# Editing a minibinder against the ATP synthase epsilon chain

The target was the ATP synthase epsilon chain of Wigglesworthia glossinidia brevipalpis.

Target sequence: MNNKFYQLTVISAENFIFSNLVKKSNITGSEGNLGILPGHAPLITKIKPGLIHIISSKNIEEYIYLSGGILEINSNVVTVLADTAIRGKEIDEKKAIESKKNAEELILKSKERHEYIRAVIELSKAIAKLRVCKLSNK

Starting binder: SEAKEKKLREELRKVNEKFAPAFKKARKELFKPANKLMAGGGTEETREEFRKALSDLWDVLDPYEEEVEKVKEAVEKQ

In silico complex, binder last:
Amino acid sequence: MNNKFYQLTVISAENFIFSNLVKKSNITGSEGNLGILPGHAPLITKIKPGLIHIISSKNIEEYIYLSGGILEINSNVVTVLADTAIRGKEIDEKKAIESKKNAEELILKSKERHEYIRAVIELSKAIAKLRVCKLSNK
Amino acid sequence: SEAKEKKLREELRKVNEKFAPAFKKARKELFKPANKLMAGGGTEETREEFRKALSDLWDVLDPYEEEVEKVKEAVEKQ
């Protein structure tokens, strides 16, 4: 068993692909953090809006926004399957700020529960994008 | 306690066995379009298949997680 690195693949429906050997990664969402090191036990779980922080085998750090999806860990292969994934340096910060503002307004104006829930999800996505943007450009 | 931990493991095993067929099916249907996307062969149909399969696996995980929590609560109350 390789105790130094594991294969991490992140893909989305919209042509995002990350595939590399990594030392570790950390998935951060509204419910907390999941740290992934080589040898992690098998797992399949949901991912909510958030980010993944990656340290490659060459010690390169990267932050990728995740809109949500599925994480699978099996042996030394970790796969993230997301609706949307965006590298932090490619996030349109102005658009994310606008999305946050629009979601906040919808929450205040919501007349029905499904409108409120949808707006809260969109707010979560916008906040996660802004956090990833900040972490990527510091 | 050791008795509670042993009871918990037994009950969770039953939940895992109950959901295993649904997980296997949903996972297979997700990785089929996912593998096409990774190979660079994605069409719009492949993307829609991927999105639907992702939603379907999510829908299997929801009731699974609920049953796991129910088992944990029930064992803790004993």
């Amino acid at each position: 068993m390789n105790n130094k690195f594991y294969q991490l693949t992140v893909i989305s429906a919209e042509n995002f692909i990350f595939s590399n050997l990594v030392k570790k990664s950390n998935i951060t969402g509204s419910e907390g953090n999941l740290g992934i090191l080589p040898g992690h036990a098998p797992l399949i779980t949901k991912i909510k809006p958030g980010l993944i922080h990656i340290i490659s085998s060459k010690n390169i750090e990267e932050y990728i926004y995740l809109s949500g999806g599925i994480l699978e860990i099996n042996s030394n292969v970790v796969t993230v399957l997301a609706d949307t994934a965006i590298r932090g340096k490619e996030i349109d910060e102005k658009k994310a700020i606008e999305s946050k503002k629009n979601a906040e307004e919808l929450i205040l104006k919501s007349k029905e529960r499904h409108e409120y829930i949808r707006a809260v999800i969109e707010l979560s996505k916008a906040i996660a994008k802004l956090r990833v943007c900040k972490l990527s450009n510091k | 306690s050791e008795a509670k931990e042993k009871k918990l493991r037994e009950e969770l095993r039953k939940v895992n066995e109950k959901f295993a067929p649904a997980f296997k099916k949903a996972r297979k249907e997700l990785f089929k379009p996912a593998n096409k996307l990774m190979a660079g062969g994605g069409t719009e149909e492949t993307r829609e298949e991927f999105r639907k399969a992702l939603s379907d696996l999510w829908d299997v995980l929801d009731p699974y997680e609920e049953e796991v929590e129910k088992v944990k609560e029930a064992v803790e109350k004993q």

All structures and binding effects here were predicted by a model, and none was measured in an experiment.

## Phe31 to Ile

Owing to the edit Phe31 to Ile, the predicted complex weakened. Phe31, on the binder's first helix, had rested against the target's Glu72, Thr79 and Leu81, whereas Ile found no lasting partner. The shorter, branched side chain probably could not span the strand surface that the ring covered. The starting binder remained the working design.

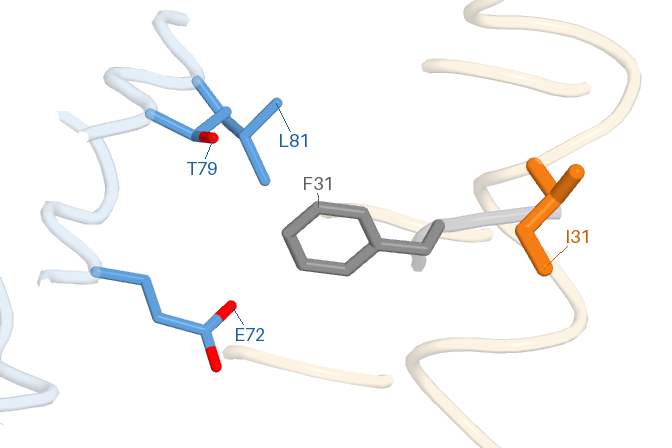
Phe31 to Ile beside target Glu72, Thr79 and Leu81, with the old side chain gray, the new one orange and target residues blue. Only one of the repeated predictions is pictured each time, with dashes for its possible hydrogen bonds; a bond that most other predictions lack is treated as absent in the text.

## Arg47 to Pro and Trp58 to Ser

With Arg47 to Pro and Trp58 to Ser introduced on the second helix, predicted affinity held about steady. Pro47 still touched target Ala13 but lost arginine's hydrogen bond to Asn15. Ser58 gave up tryptophan's contacts with target Ile47 and Gly69 while adding a hydrogen bond to Lys46. Elsewhere, binder Leu37 and Met38 gained contacts, so gains and losses may have cancelled. Neither edit was kept.

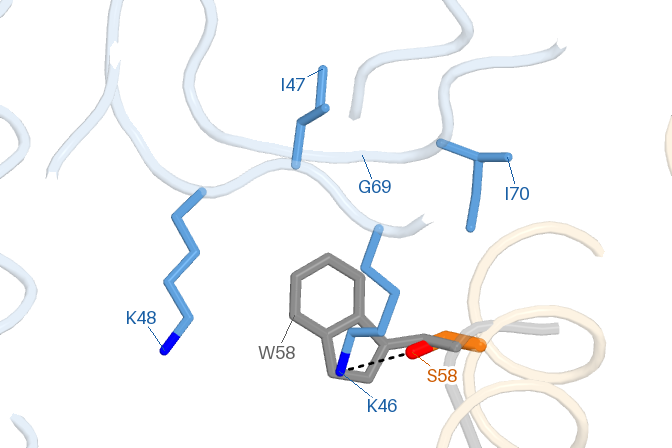
Trp58 to Ser near target Lys46, Ile47 and Gly69.

## Phe31 to Ile, Arg47 to Pro and Trp58 to Ser

Combining Phe31 to Ile, Arg47 to Pro and Trp58 to Ser left predicted affinity roughly as it was. Ile31 again lost the ring's contacts, Pro47 only grazed target Ala13, and Ser58 hydrogen-bonded to target Lys46. Binder Leu37 and Met38 again picked up packing, but the contacts did not fully explain why so much loss was tolerated. The working design stayed the same.

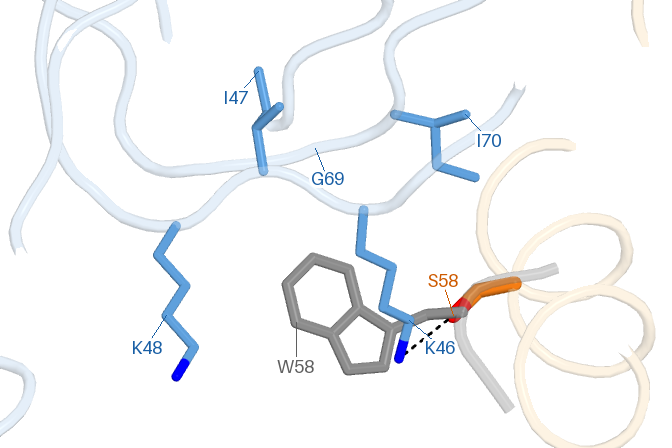
Trp58 to Ser in the triple mutant, with target Lys46, Ile47 and Gly69.

## Phe31 to Ile and Trp58 to Ser

The modelled interaction of the mutant pairing Phe31 to Ile with Trp58 to Ser lost strength against the working design, and the pair was dropped. The packing of both aromatic side chains vanished, and binder Leu30 and Leu54 lost contacts too. This mutant differed from the previous one only in retaining Arg47, which suggested that Pro47 had been compensating.

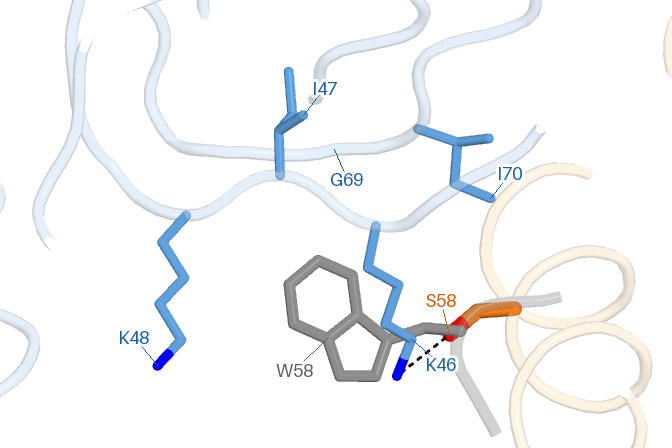
Trp58 to Ser in the Ile31 double mutant, with target Lys46, Ile47 and Gly69.

## Leu37 to Ile

For Leu37 to Ile, computed binding showed a slight gain over the working design. On the first helix, Leu37 had only brushed the target's Ser12, Ala13 and Ile17. Ile settled against target Ile11, Ala13 and Asn15, and binder Arg47 gained a salt bridge to target Glu14. The two side chains are the same size, so branching nearer the backbone probably fitted this patch better. Ile37 was carried forward.

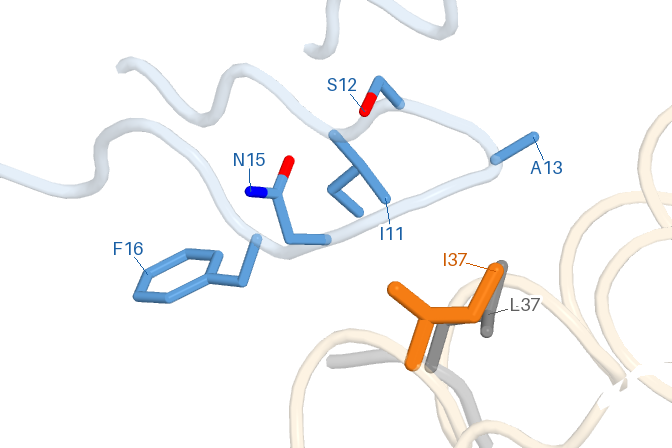
Leu37 to Ile among target Ile11, Ala13 and Asn15.

## Ile37 to Leu, Arg47 to Asn and Leu57 to Trp

Owing to the combination of Ile37 to Leu, Arg47 to Asn and Leu57 to Trp, the predicted complex weakened greatly. The binder could not be placed reliably, so its new contacts were unknown. Asn lacks the charge that had paired Arg47 with target Glu14, and Trp may have been too bulky for Leu57's place against target Ile44 and Ile70. No single edit could be blamed, and all were discarded.

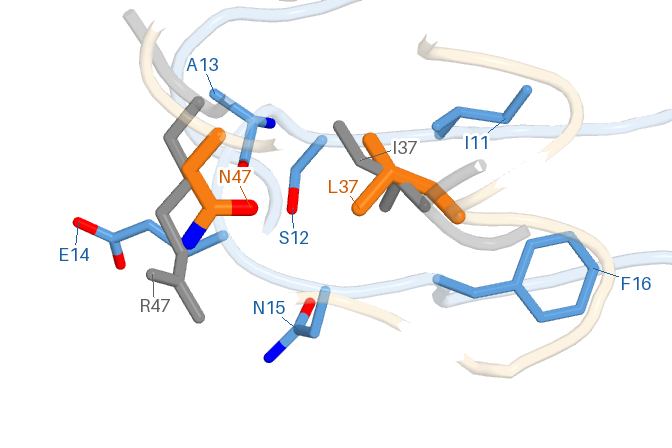
Ile37 to Leu and Arg47 to Asn along the target stretch from Ile11 to Phe16.

## Trp58 to Ser

With Trp58 to Ser introduced alone, predicted affinity fell. Trp58 had lain against target Lys46 and Ile70. Ser touched and hydrogen-bonded to Lys46 only, and binder Glu65 lost its salt bridge to that lysine. A small polar group apparently could not replace the broad ring, and the swap had broken even only alongside Pro47. Trp58 stayed.

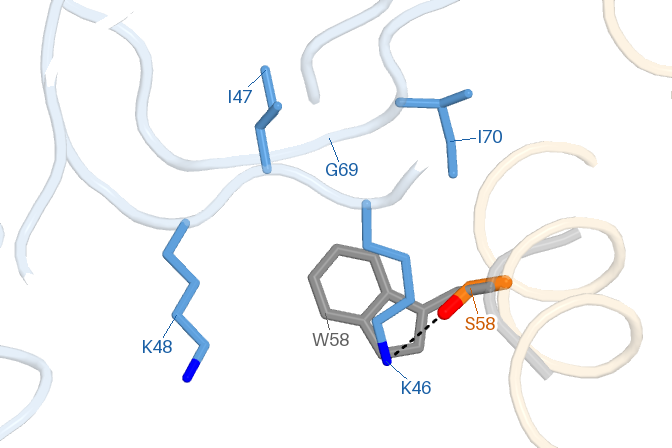
Trp58 to Ser beside target Lys46, Gly69 and Ile70.

## Ile37 to Trp

Ile37 to Trp sharply weakened predicted affinity. Ile had fitted against the target's Ile11, Ala13 and Asn15, but the mutant gave no trustworthy bound arrangement. Since Leu and Ile were both accommodated here, the much larger indole was probably too big for the site. The working design kept Ile37.

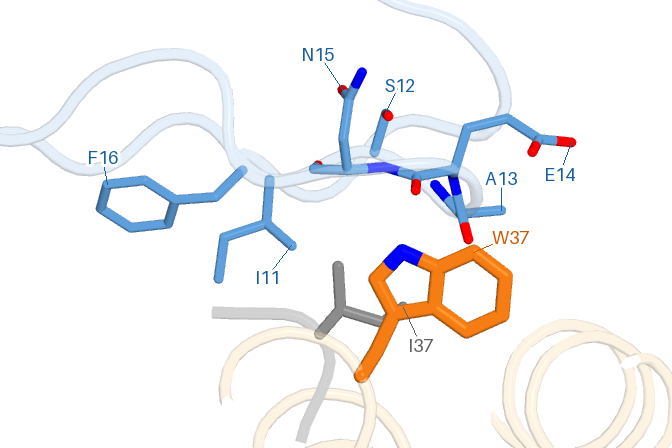
Ile37 to Trp near target Ile11, Ala13 and Asn15.

## Glu65 to Ser

The modelled interaction of the Glu65 to Ser mutant was weaker than that of the working design. Glu65, on the second helix, had formed a salt bridge with target Lys46. Ser, short and uncharged, made no stable contact, and nearby binder Leu61 slipped off target Ile44 and Thr45. The charge pair likely helped secure this part of the helix, and Glu65 was retained.

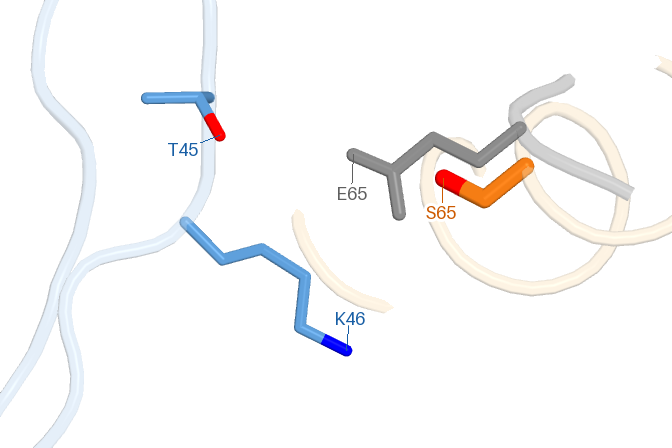
Glu65 to Ser opposite target Thr45 and Lys46.

## Ile37 to Leu, Arg51 to Ile and Leu54 to Trp

For Ile37 to Leu, Arg51 to Ile and Leu54 to Trp together, computed binding showed a large loss, with no dependable placement of the binder. Arg51 had made salt bridges to target Glu14 and Asp83, which Ile cannot form. Leu54 had nestled among target Gly69, Ile70, Leu81 and Asp83, where Trp may not have fitted. The edits' separate effects were unresolved, and none was kept.

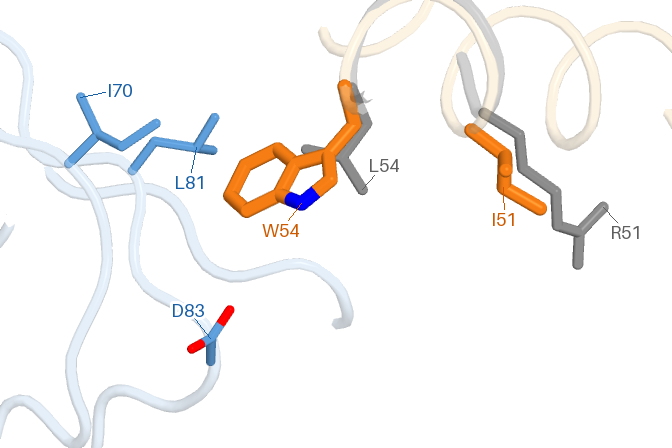
Leu54 to Trp and Arg51 to Ile near target Ile70, Leu81 and Asp83, with the old binder overlaid on the new pose.

## Met38 to Lys, Arg47 to Pro and Asp62 to Ser

Owing to Met38 to Lys, Arg47 to Pro and Asp62 to Ser, the predicted complex strengthened. Lys38 preserved methionine's contacts with target Ile11 and Phe16 and also reached Thr9, while binder Ile37 gained target Phe16. Pro47 stayed against target Ala13 and Glu14 without the salt bridge, and Ser62 replaced a salt bridge to target Lys46 with a hydrogen bond.

Giving up charge pairs was therefore compatible with a predicted gain. Proline can stabilize the start of a helix, and earlier mutants hinted at a benefit from Pro47, but its share here was not isolated. All three edits entered the working design.

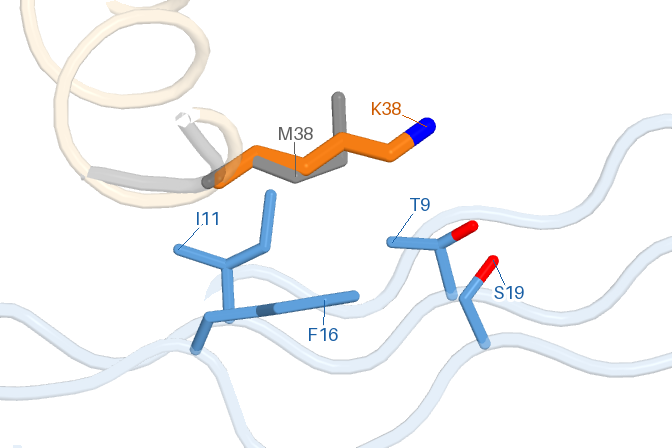
Met38 to Lys beside target Thr9, Ile11 and Phe16.

## Lys38 to Ala

With Lys38 to Ala introduced, predicted affinity barely moved. Ala still touched target Phe16 but no longer reached Thr9 or Ile11. Neither lysine's length nor its charge seemed important, making them unlikely sources of the preceding gain. Lys38 remained in place.

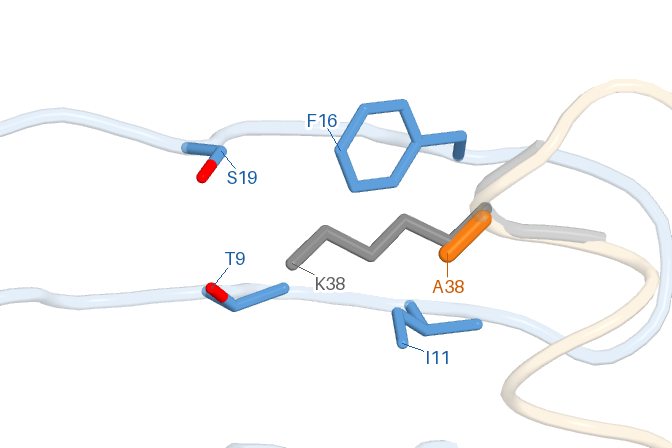
Lys38 to Ala beside target Thr9, Ile11 and Phe16.

## Phe23 to Ile and Val71 to Ala

Phe23 to Ile with Val71 to Ala improved predicted affinity. On the first helix, Phe23 had made no lasting target contact, whereas Ile met target Ile44, a natural hydrophobic partner. Binder position 71, on the second helix, had no steady contact before or after. The new packing offered a plausible explanation, though an indirect effect of Ala71 could not be excluded. Both edits were carried forward.

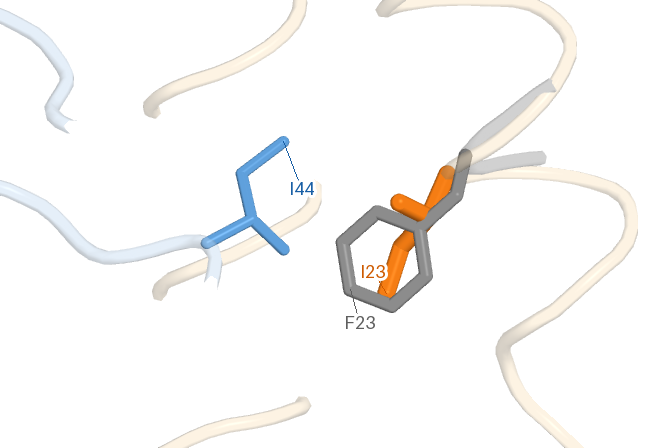
Phe23 to Ile next to target Ile44.

## Ile23 to Phe and Leu57 to Phe

The modelled interaction of the mutant carrying Ile23 to Phe and Leu57 to Phe lost strength against the working design. Binder position 23 let go of target Ile44, while Phe57 reached it and kept leucine's contact with target Ile70. Binder Trp58 gained contacts, but Arg27 and Phe31 lost packing against target Glu72, as did binder Leu54 against target Leu81. The added rings may have shifted how the helices sat. Neither edit was kept.

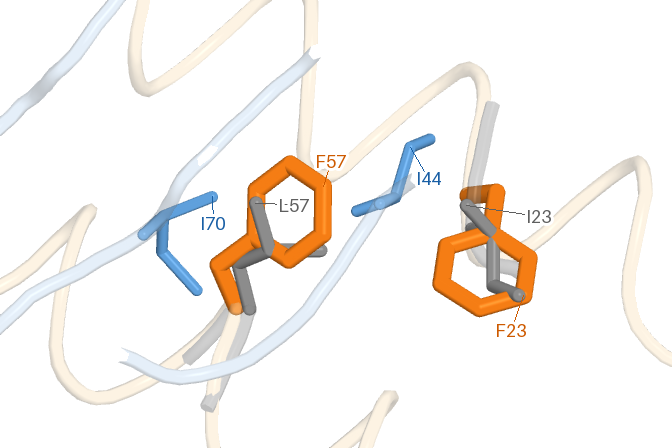
Leu57 to Phe and Ile23 to Phe around target Ile44 and Ile70.

## The final design and what the target wants

The best design carried Phe23 to Ile, Leu37 to Ile, Met38 to Lys, Arg47 to Pro, Asp62 to Ser and Val71 to Ala. It was predicted to bind far better than the start, with a confidently modelled interface.

Final binder: SEAKEKKLREELRKVNEKFAPAIKKARKELFKPANKIKAGGGTEETPEEFRKALSDLWDVLSPYEEEVEKAKEAVEKQ

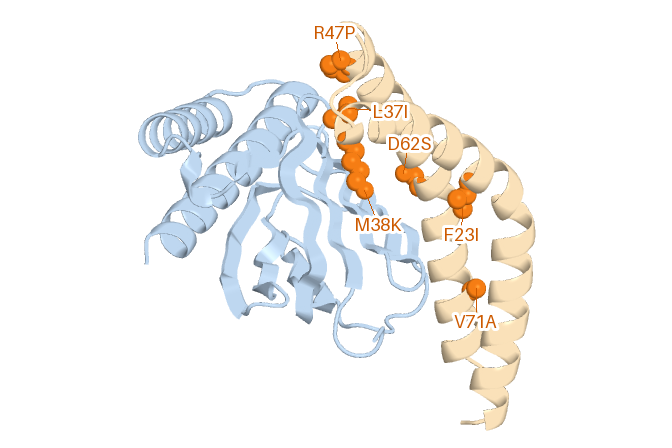
The final complex, with the target pale blue, the binder pale orange and side chains that differ from the start as orange spheres.

The predictions favored a hydrophobic binder face with aromatic anchors: Phe31 over target Glu72, Thr79 and Leu81, and Trp58 beside target Lys46. Medium aliphatic side chains suited binder positions 23, 37, 54 and 57, with the clearest evidence for Ile37. Binder Leu30, Phe50 and Leu61 completed this face but were never edited. Around it, the best design paired binder Glu65 with target Lys46, binder Arg51 with target Glu14 and Asp83, and binder Arg27 with target Glu72.

The predictions also leaned toward Pro at binder position 47, accepted Ser at 62 and allowed Lys or Ala at 38. They disfavored shrinking the aromatic anchors, removing Glu65's charge or placing Trp at 37. Larger rings at 54 and 57 also looked worth avoiding, although they were tried only alongside other edits.